# Nanobody mutations against a YCII-related domain protein

Target, a YCII-related domain-containing protein from the Terrabacteria group: MQFDRFTITLLVLRPDAPELDEAAADALQDAHMAHLADLHEAGHLLAAGPLLGDPDRRFRGLSILNVDPERARALKEDDPAVRAGLYTIEAYPWIVPGGAMAFSPARFPRSMADARSVSSTDGREE

Starting nanobody (VHH): QVQLVESGGGLVQTGGSLRLSCAASGRTGRIFAMGWFRQAPGKEREFVSSIVWVAGTTFYANSVKGRFTISRDNAKNTVYLQMNSLKAEDTAVYYCAALTLFLDDVNKPNSYRYWGQGTQVTVSS

Computed backbone of the complex, before any changes:
């Protein structure tokens, strides 16, 4: 049996994360989303989203990448949310049976407004 | 810039039911989740239930699980809380809230940016 190799990254909330005003927080969220979309367009990031339900609420986001953990960490360190001091990165190898995972090439949203628009239309409206 | 308006509160006997509604208006395009919180006199505001807007994923406080159901109508930007098998301990002001930052905690009041004025629910024996 052959295995496919991926990397899982987690955004881990820093205990000293700064508090941001509303405009800064909104802009940072959009910049974070754009960074994920750039990594996806470059072919490195396969899936990403908020991680809900962690009882300690430390783990806030999860991504799946097709590069090794050292490269994945380096790419994610450029995330605006990481650079702003909100999160640190944990990266782990993830191994699955060959062909068990398929990832859609569909584009990633670049802002929260974009995400709301994409989910409601097939390109007819935003 | 989001306004939230709750309705549906009132007086009900133990074992009864109520349905709360919360309509969101204004710039609702950044809402990621909606939630219900409650506050009894002399107590801190506590989490009741939340729903992630686009995915429909729901969360419940242990004290209401199995009795309360949150739902949404995306076309109306409205969330509902169906409250069944009500107990005296459910007496509180119930608040609707909206969360915009998707990496924040959908179960914590401090993560919620917009709040309604509240609606009183009173459960008498």
């Amino acid at each position: 049996m052959q295995f496919d190799r991926f990397t899982i990254t987690l955004l881990v909330l820093r205990p000293d994360a700064p508090e941001l005003d509303e405009a800064a927080a909104d802009a940072l969220q959009d910049a974070h989303m754009a960074h994920l979309a750039d990594l996806h367009e470059a072919g490195h990031l396969l899936a990403a989203g908020p991680l809900l339900g962690d009882p300690d609420r430390r783990f806030r986001g999860l991504s799946i990448l097709n590069v090794d953990p050292e490269r994945a960490r380096a790419l994610k360190e450029d995330d605006p949310a990481v650079r702003a001091g909100l999160y640190t990165i944990e990266a782990y190898p993830w191994i699955v049976p060959g062909g068990a995972m398929a990832f859609s090439p569909a584009r990633f949203p670049r802002s929260m407004a974009d995400a709301r628009s994409v989910s409601s239309t097939d390109g007819r409206e935003e | 810039q989001v306004q939230l308006v709750e309705s549906g509160g009132g007086l009900v006997q133990t074992g009864g039911s109520l349905r709360l509604s919360c309509a969101a208006s204004g710039r609702t395009g950044r809402i990621f989740a909606m939630g219900w919180f409650r506050q009894a006199p002399g107590k801190e505001r506590e989490f009741v239930s939340s729903i992630v807007w686009v995915a429909g994923t729901t969360f419940y406080a242990n004290s209401v699980k199995g009795r309360f159901t949150i739902s949404r109508d995306n076309a109306k930007n409205t969330v509902y809380l169906q409250m069944n098998s009500l107990k005296a301990e459910d007496t509180a002001v119930y608040y609707c809230a909206a969360l915009t930052l998707f990496l924040d905690d959908v179960n914590k009041p401090n993560s919620y940016r917009y709040w309604g004025q509240g609606t009183q629910v009173t459960v008498s024996s």

The site spans the target's helical stretch from Glu22 to Met33, strand residues Leu11, Pro50, Arg60 and Tyr87, the loop around Leu52, and helical Met112 and Arg116. The binder's CDR3 meets the first helical stretch and the strands, while CDR1 reaches Met112 and Arg116. Numbering is sequential along each chain, rather than by an antibody scheme.

All structures are predicted, and every binding outcome is computed from them rather than measured. Each round mutates the parent sequence, meaning the best design so far.

## Round 1: p.Ala33Thr, p.Leu101Arg, p.Phe102Ile

With these mutations, the binder is predicted to rank below the parent sequence. In CDR3, Arg101 only grazes target Ala25 and Gln29, where leucine packs, and Ile102 loses the ring's contact with target His32 and Pro50. Binder position 33 makes no steady contact either way. Thinner CDR3 packing is a plausible cause.

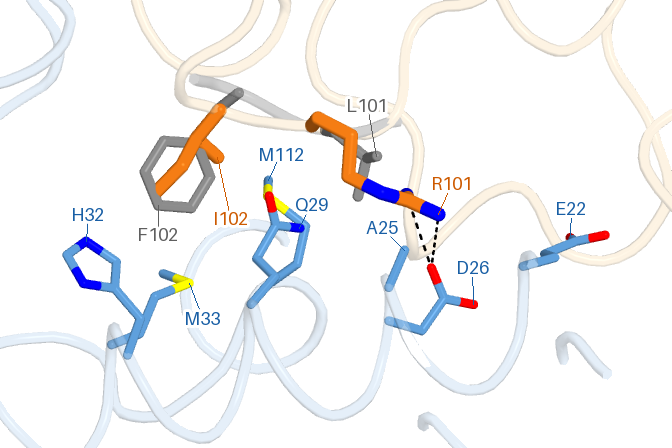
p.Phe102Ile and p.Leu101Arg near target Ala25, Gln29 and His32, with old side chains gray, new ones orange and target residues blue. Dashes in these pictures mark polar contacts in a single prediction; the text follows the consensus of the predictions, so the two can differ.

## Round 2: p.Arg30Asn, p.Phe102His, p.Asp105Gln

With this set in place, predicted binding is about the same. Binder Asn30 gives up salt bridges to target Asp26 and Asp30. His102 keeps most of the ring's packing and adds a hydrogen bond to target Gln29, while Gln105 trades a salt bridge with target Arg57 for hydrogen bonds to Arg60 and the Pro55 backbone. Gains may offset losses, and the parent sequence stays.

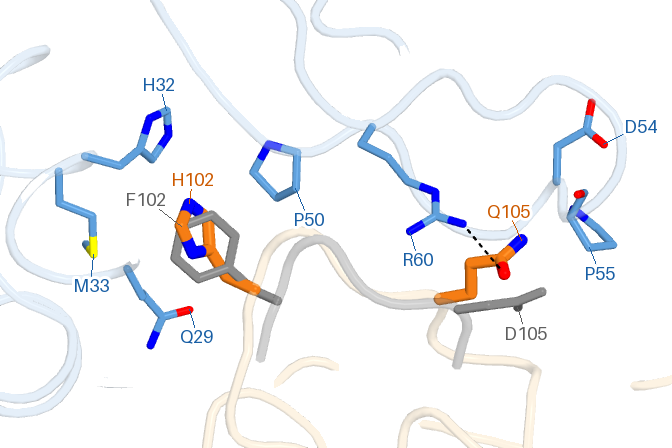
p.Phe102His and p.Asp105Gln near target Gln29, Pro55 and Arg60.

## Round 3: p.Arg30Ser, p.Phe32Gln, p.Leu103Tyr

The predicted call is much weaker binding. No reliable pose emerges, so only the old contacts are informative: binder Arg30 pairs with target Asp26 and Asp30, Phe32 rests on target Met112, and Leu103 sits among target His32, Pro50, Arg60 and Tyr87. No single mutation can be blamed.

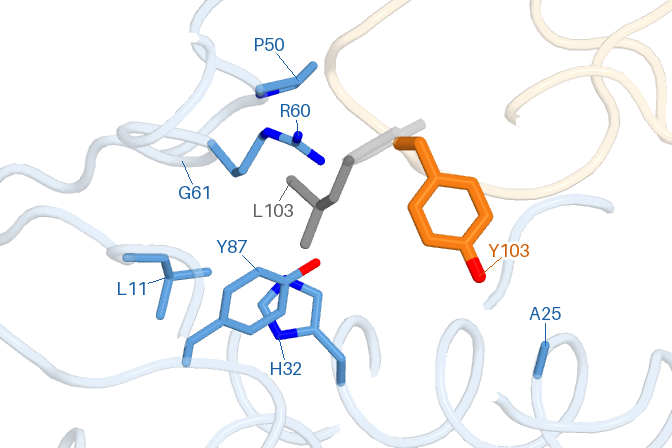
p.Leu103Tyr overlaid on the parent pose, near target His32, Pro50 and Tyr87.

## Round 4: p.Val54Thr, p.Leu103Gly, p.Arg113Lys

If these mutations are made, the binder is expected to bind far worse, and its placement becomes uncertain. Glycine removes the side chain at 103 and probably leaves a cavity. Lysine may also reproduce binder Arg113's salt bridge to target Asp26 poorly. Val54, in CDR2, has little contact to lose.

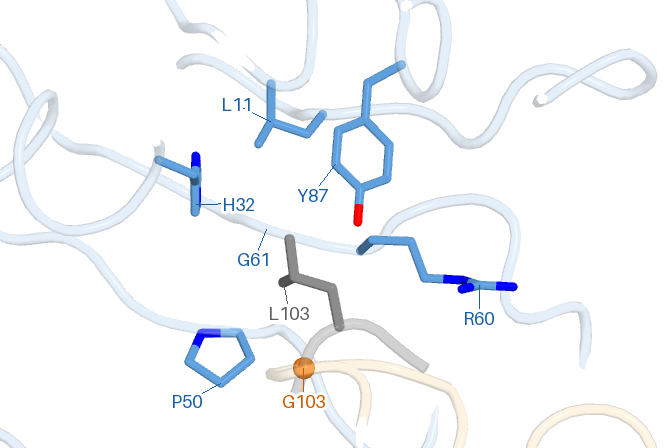
p.Leu103Gly near target His32, Pro50 and Tyr87.

## Round 5: p.Phe102Glu, p.Asp105Tyr

This pair is predicted to rank far below the parent sequence, with no dependable pose. Binder Glu102 would put a charge against nonpolar target Met33 and Pro50, which is probably costly. Tyr105 also forfeits the salt bridge to target Arg57.

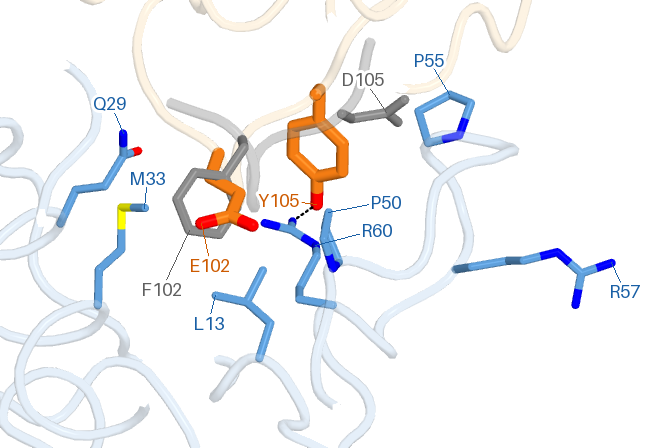
p.Phe102Glu and p.Asp105Tyr near target Met33, Pro50 and Arg57.

## Round 6: p.Thr28Glu, p.Ile31Pro, p.Asp105Leu

With these in place, the binder is predicted to bind much worse, and its pose is unresolved. In the parent, the backbones of Thr28 and Ile31 hydrogen-bond to target Arg116. Proline restricts backbone shape and may distort this CDR1 grip, while Leu105 cannot pair with target Arg57.

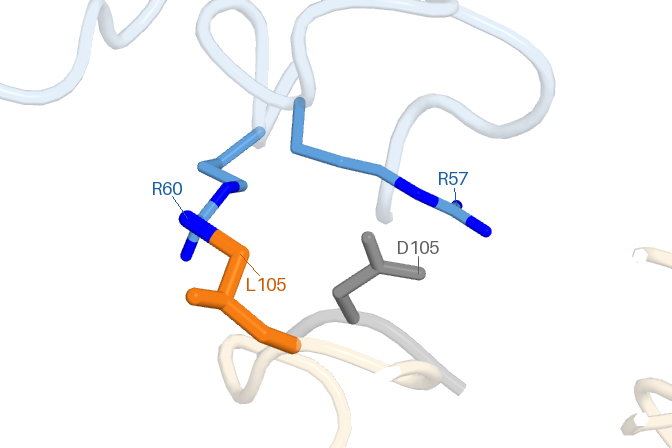
p.Asp105Leu near target Arg57 and Arg60.

## Round 7: p.Phe32Asp, p.Asp104Phe

The prediction is a large loss of binding, without a trustworthy pose. Binder Asp32 replaces a ring lying on target Met112 with a small charged group, a poor match for methionine. Asp104 only brushes target Arg60, though a bulky replacement could disturb CDR3.

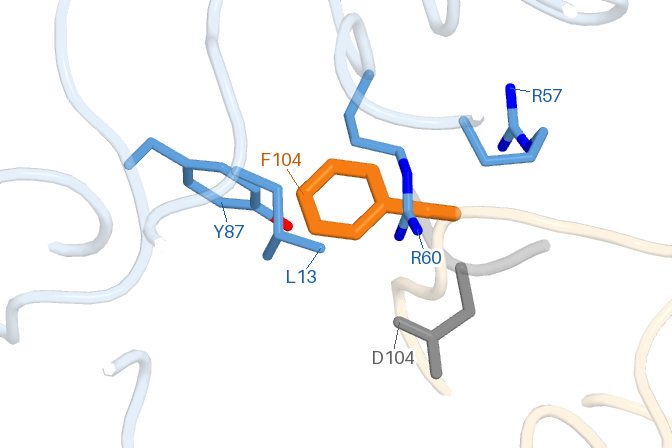
p.Asp104Phe overlaid on the parent pose, near target Arg57 and Arg60.

## Round 8: p.Phe32Asp, p.Arg113Gln

Making this pair is expected to weaken binding greatly, and no clear pose results. Neutral binder Gln113 cannot form a salt bridge with target Asp26. The recurrence of Asp32 suggests that the lost ring matters, although it is not isolated.

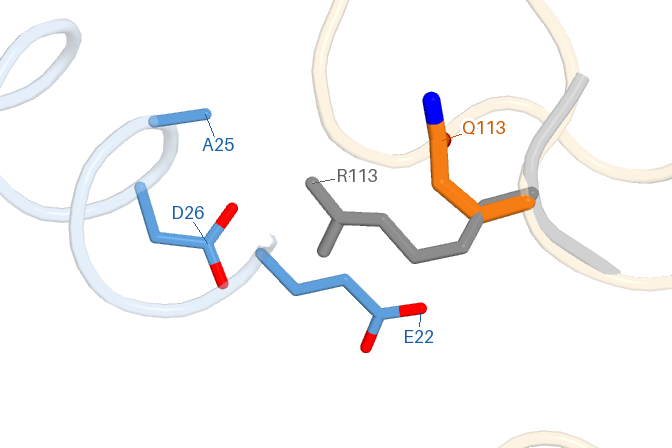
p.Arg113Gln overlaid on the parent pose, near target Glu22 and Asp26.

## Round 9: p.Val52Ala, p.Phe59Tyr, p.Phe102Leu

This variant is predicted to rank far below the parent sequence and cannot be placed reliably. In the parent, Phe59 packs against target Leu52, Val52 skims it, and Phe102 covers target Gln29, His32, Met33 and Pro50. The mutations are conservative, so shape may matter as much as hydrophobicity.

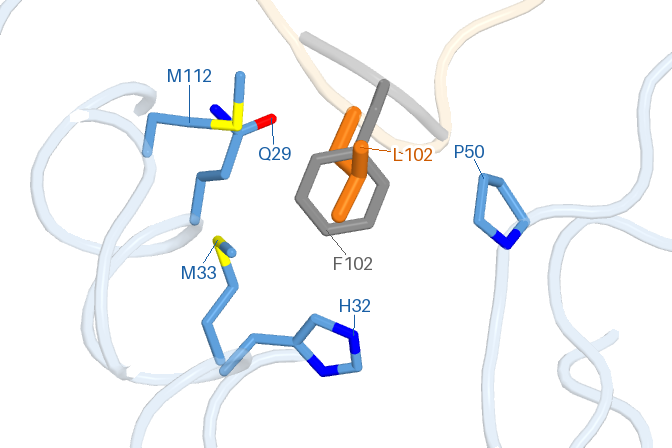
p.Phe102Leu near target Gln29, His32 and Met33.

## Round 10: p.Gly29Ser, p.Asp105Asn

With this pair in place, the binder is predicted to bind better. Ser29 packs against target Ala113, whereas glycine hardly meets the target. Asn105 exchanges the salt bridge with target Arg57 for a hydrogen bond to the Pro55 backbone, which its amide can donate. Binder Asp104 gains a salt bridge to target Arg60, and Tyr114 a hydrogen bond to target Glu22. Both mutations enter the parent sequence, with the credit unresolved.

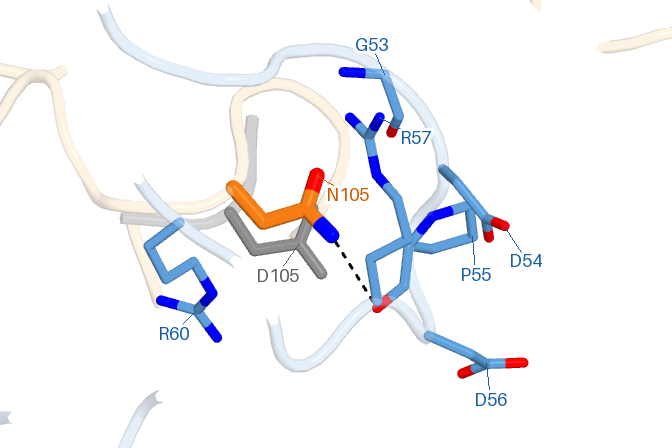
p.Asp105Asn near target Pro55, Arg57 and Arg60.

## Round 11: p.Ile31Ser, p.Leu103Met

The predicted call is sharply reduced binding. Binder Met103 reaches target Leu11 and Gly61 but leaves His32 and Pro50. Ser31 retains the backbone bond to target Arg116. These shifts do not clearly explain so large a drop.

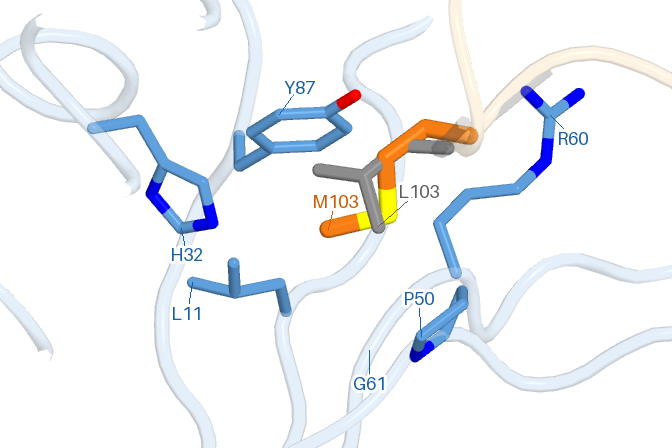
p.Leu103Met near target Leu11, His32 and Pro50.

## Round 12: p.Trp53Met, p.Leu103Tyr, p.Asn107Asp

If these mutations are made, the binder is expected to bind better. Tyr103 keeps leucine's contacts, extends to target Leu11 and Gly61, and hydrogen-bonds to target His32. A large ring with a polar tip appears to suit this partly polar pocket. Binder Met53 packs on target Arg116 as tryptophan does, and Asp107 loses a hydrogen bond to the target Gly53 backbone. The bonds that binder Asp104 and Tyr114 gain in round 10 disappear.

All three mutations are carried forward. Tyr103 is the likeliest contributor, which suggests that round 3 suffers from its CDR1 mutations.

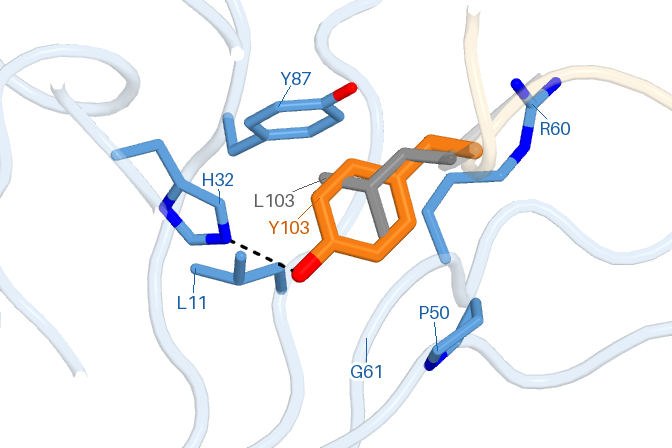
p.Leu103Tyr near target Leu11, His32 and Gly61.

## Round 13: p.Ile31Ala, p.Phe32Leu, p.Met53Glu

This set is predicted to rank far below the parent sequence, with no convincing pose. The parent's Phe32 spans target Leu52 and Met112, which leucine may be too small to do. The mutations at 31 and 53 also alter residues that contact target Arg116.

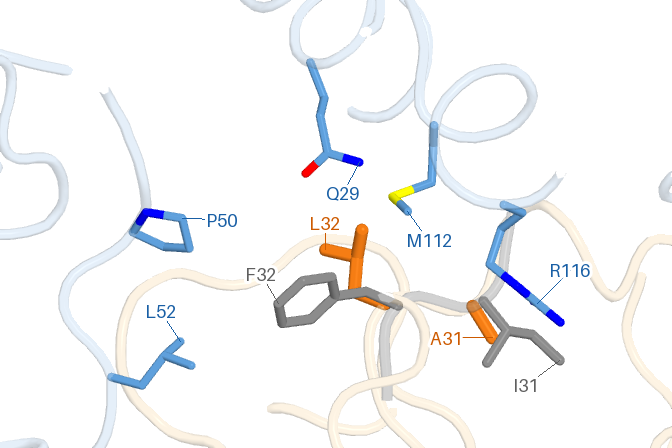
p.Phe32Leu and p.Ile31Ala overlaid on the parent pose, near target Leu52, Met112 and Arg116.

## Round 14: p.Ile31Trp, p.Tyr103Leu

With these in place, modelled binding is much worse. Leu103 loses target Leu11, His32 and Gly61, including the hydrogen bond to His32. Binder Trp31 keeps its backbone bond to target Arg116, but its bulk may strain CDR1, so the reversion need not explain the whole drop.

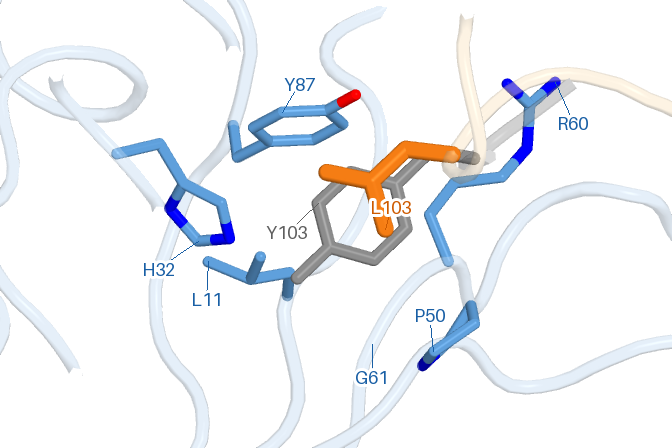
p.Tyr103Leu near target Leu11, His32 and Gly61.

## Round 15: p.Phe102Tyr, p.Asp107Thr

The prediction is essentially unchanged binding. Binder Tyr102 stays on target Gln29, Met33 and Pro50, swapping His32 for Met112. Position 107 goes from marginal contact to no steady contact. As in round 2, another aromatic ring at 102 seems acceptable. The parent sequence stays.

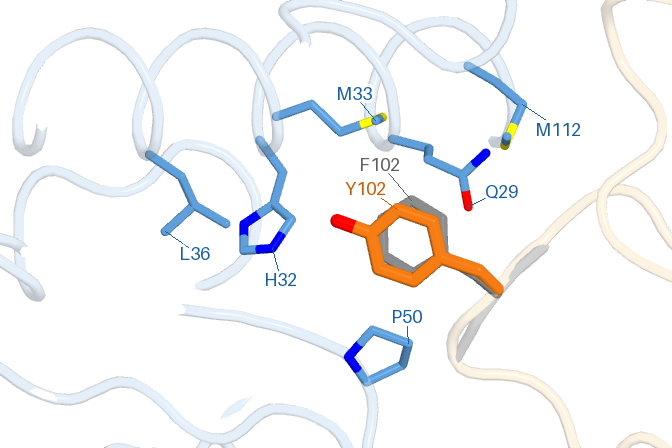
p.Phe102Tyr near target Gln29, Met33 and Met112.

## Round 16: p.Phe102Leu, p.Tyr103Ala

Making this pair is expected to weaken binding greatly. Binder Ala103 still makes backbone hydrogen bonds but packs only against target Arg60. Leu102 loses target His32, and neighbouring Leu101 slips off target Gln29. Backbone bonds apparently cannot compensate for an emptied pocket.

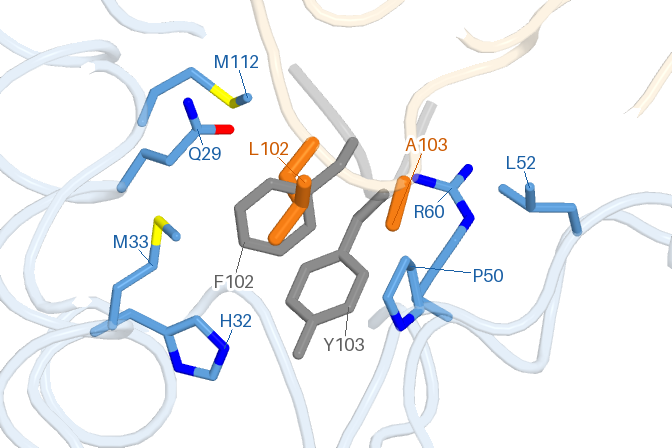
p.Tyr103Ala and p.Phe102Leu near target His32, Pro50 and Arg60.

## Round 17: p.Thr28Asn, p.Phe59Leu, p.Leu101His

This variant is predicted to rank below the parent sequence. Binder Leu59 loses steady contact with target Leu52, and His101 trades packing on target Gln29 for a hydrogen bond to Asp26. Asn28 preserves the backbone bond to target Arg116. The lost packing probably outweighs the polar gain.

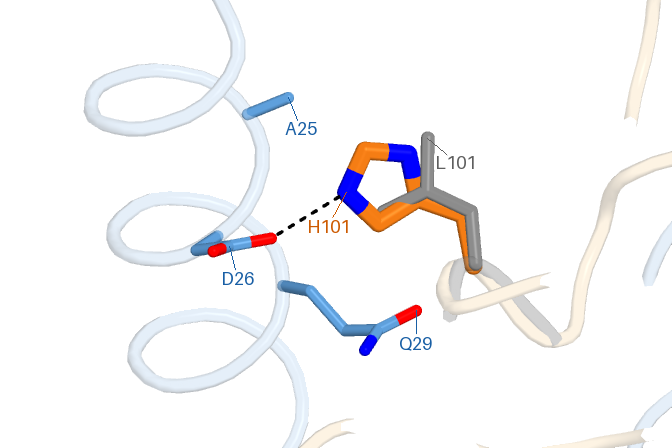
p.Leu101His near target Ala25, Asp26 and Gln29.

## The resulting design

The best design is that of round 12, carrying p.Gly29Ser, p.Trp53Met, p.Leu103Tyr, p.Asp105Asn and p.Asn107Asp. It is predicted to bind far better than the starting nanobody, with a confidently modelled interface.

Final sequence: QVQLVESGGGLVQTGGSLRLSCAASGRTSRIFAMGWFRQAPGKEREFVSSIVMVAGTTFYANSVKGRFTISRDNAKNTVYLQMNSLKAEDTAVYYCAALTLFYDNVDKPNSYRYWGQGTQVTVSS

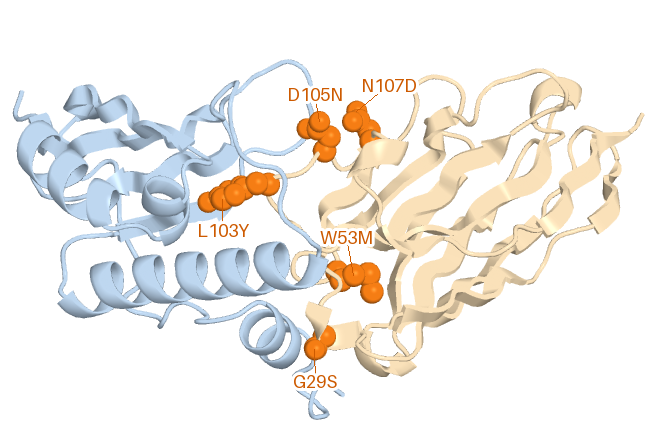
The final complex, with the target pale blue, the binder pale orange and side chains that differ from the start as orange spheres.

## What this target wants from a binder

The predictions favor a closely packed CDR3: leucine at 101 against target Ala25 and Gln29, an aromatic ring at 102 against Met33 and Pro50, and tyrosine at 103 reaching Leu11 and bonding to His32. Binder backbone bonds to target Gln29 and Arg60 support this packing, and binder Arg113 complements target Glu22 and Asp26.

In CDR1 they favor keeping Ile31 and Phe32, with the ring on target Leu52 and Met112 and the backbone bonded to target Arg116. Binder Phe59 also covers target Leu52. Positions 105 and 107 appear more open to neutral polar residues.

The predictions argue against shrinking binder position 103, putting aliphatic or acidic residues at 102, or replacing Ile31 or Phe32. Every round combines mutations, so these preferences are inferred from patterns across variants.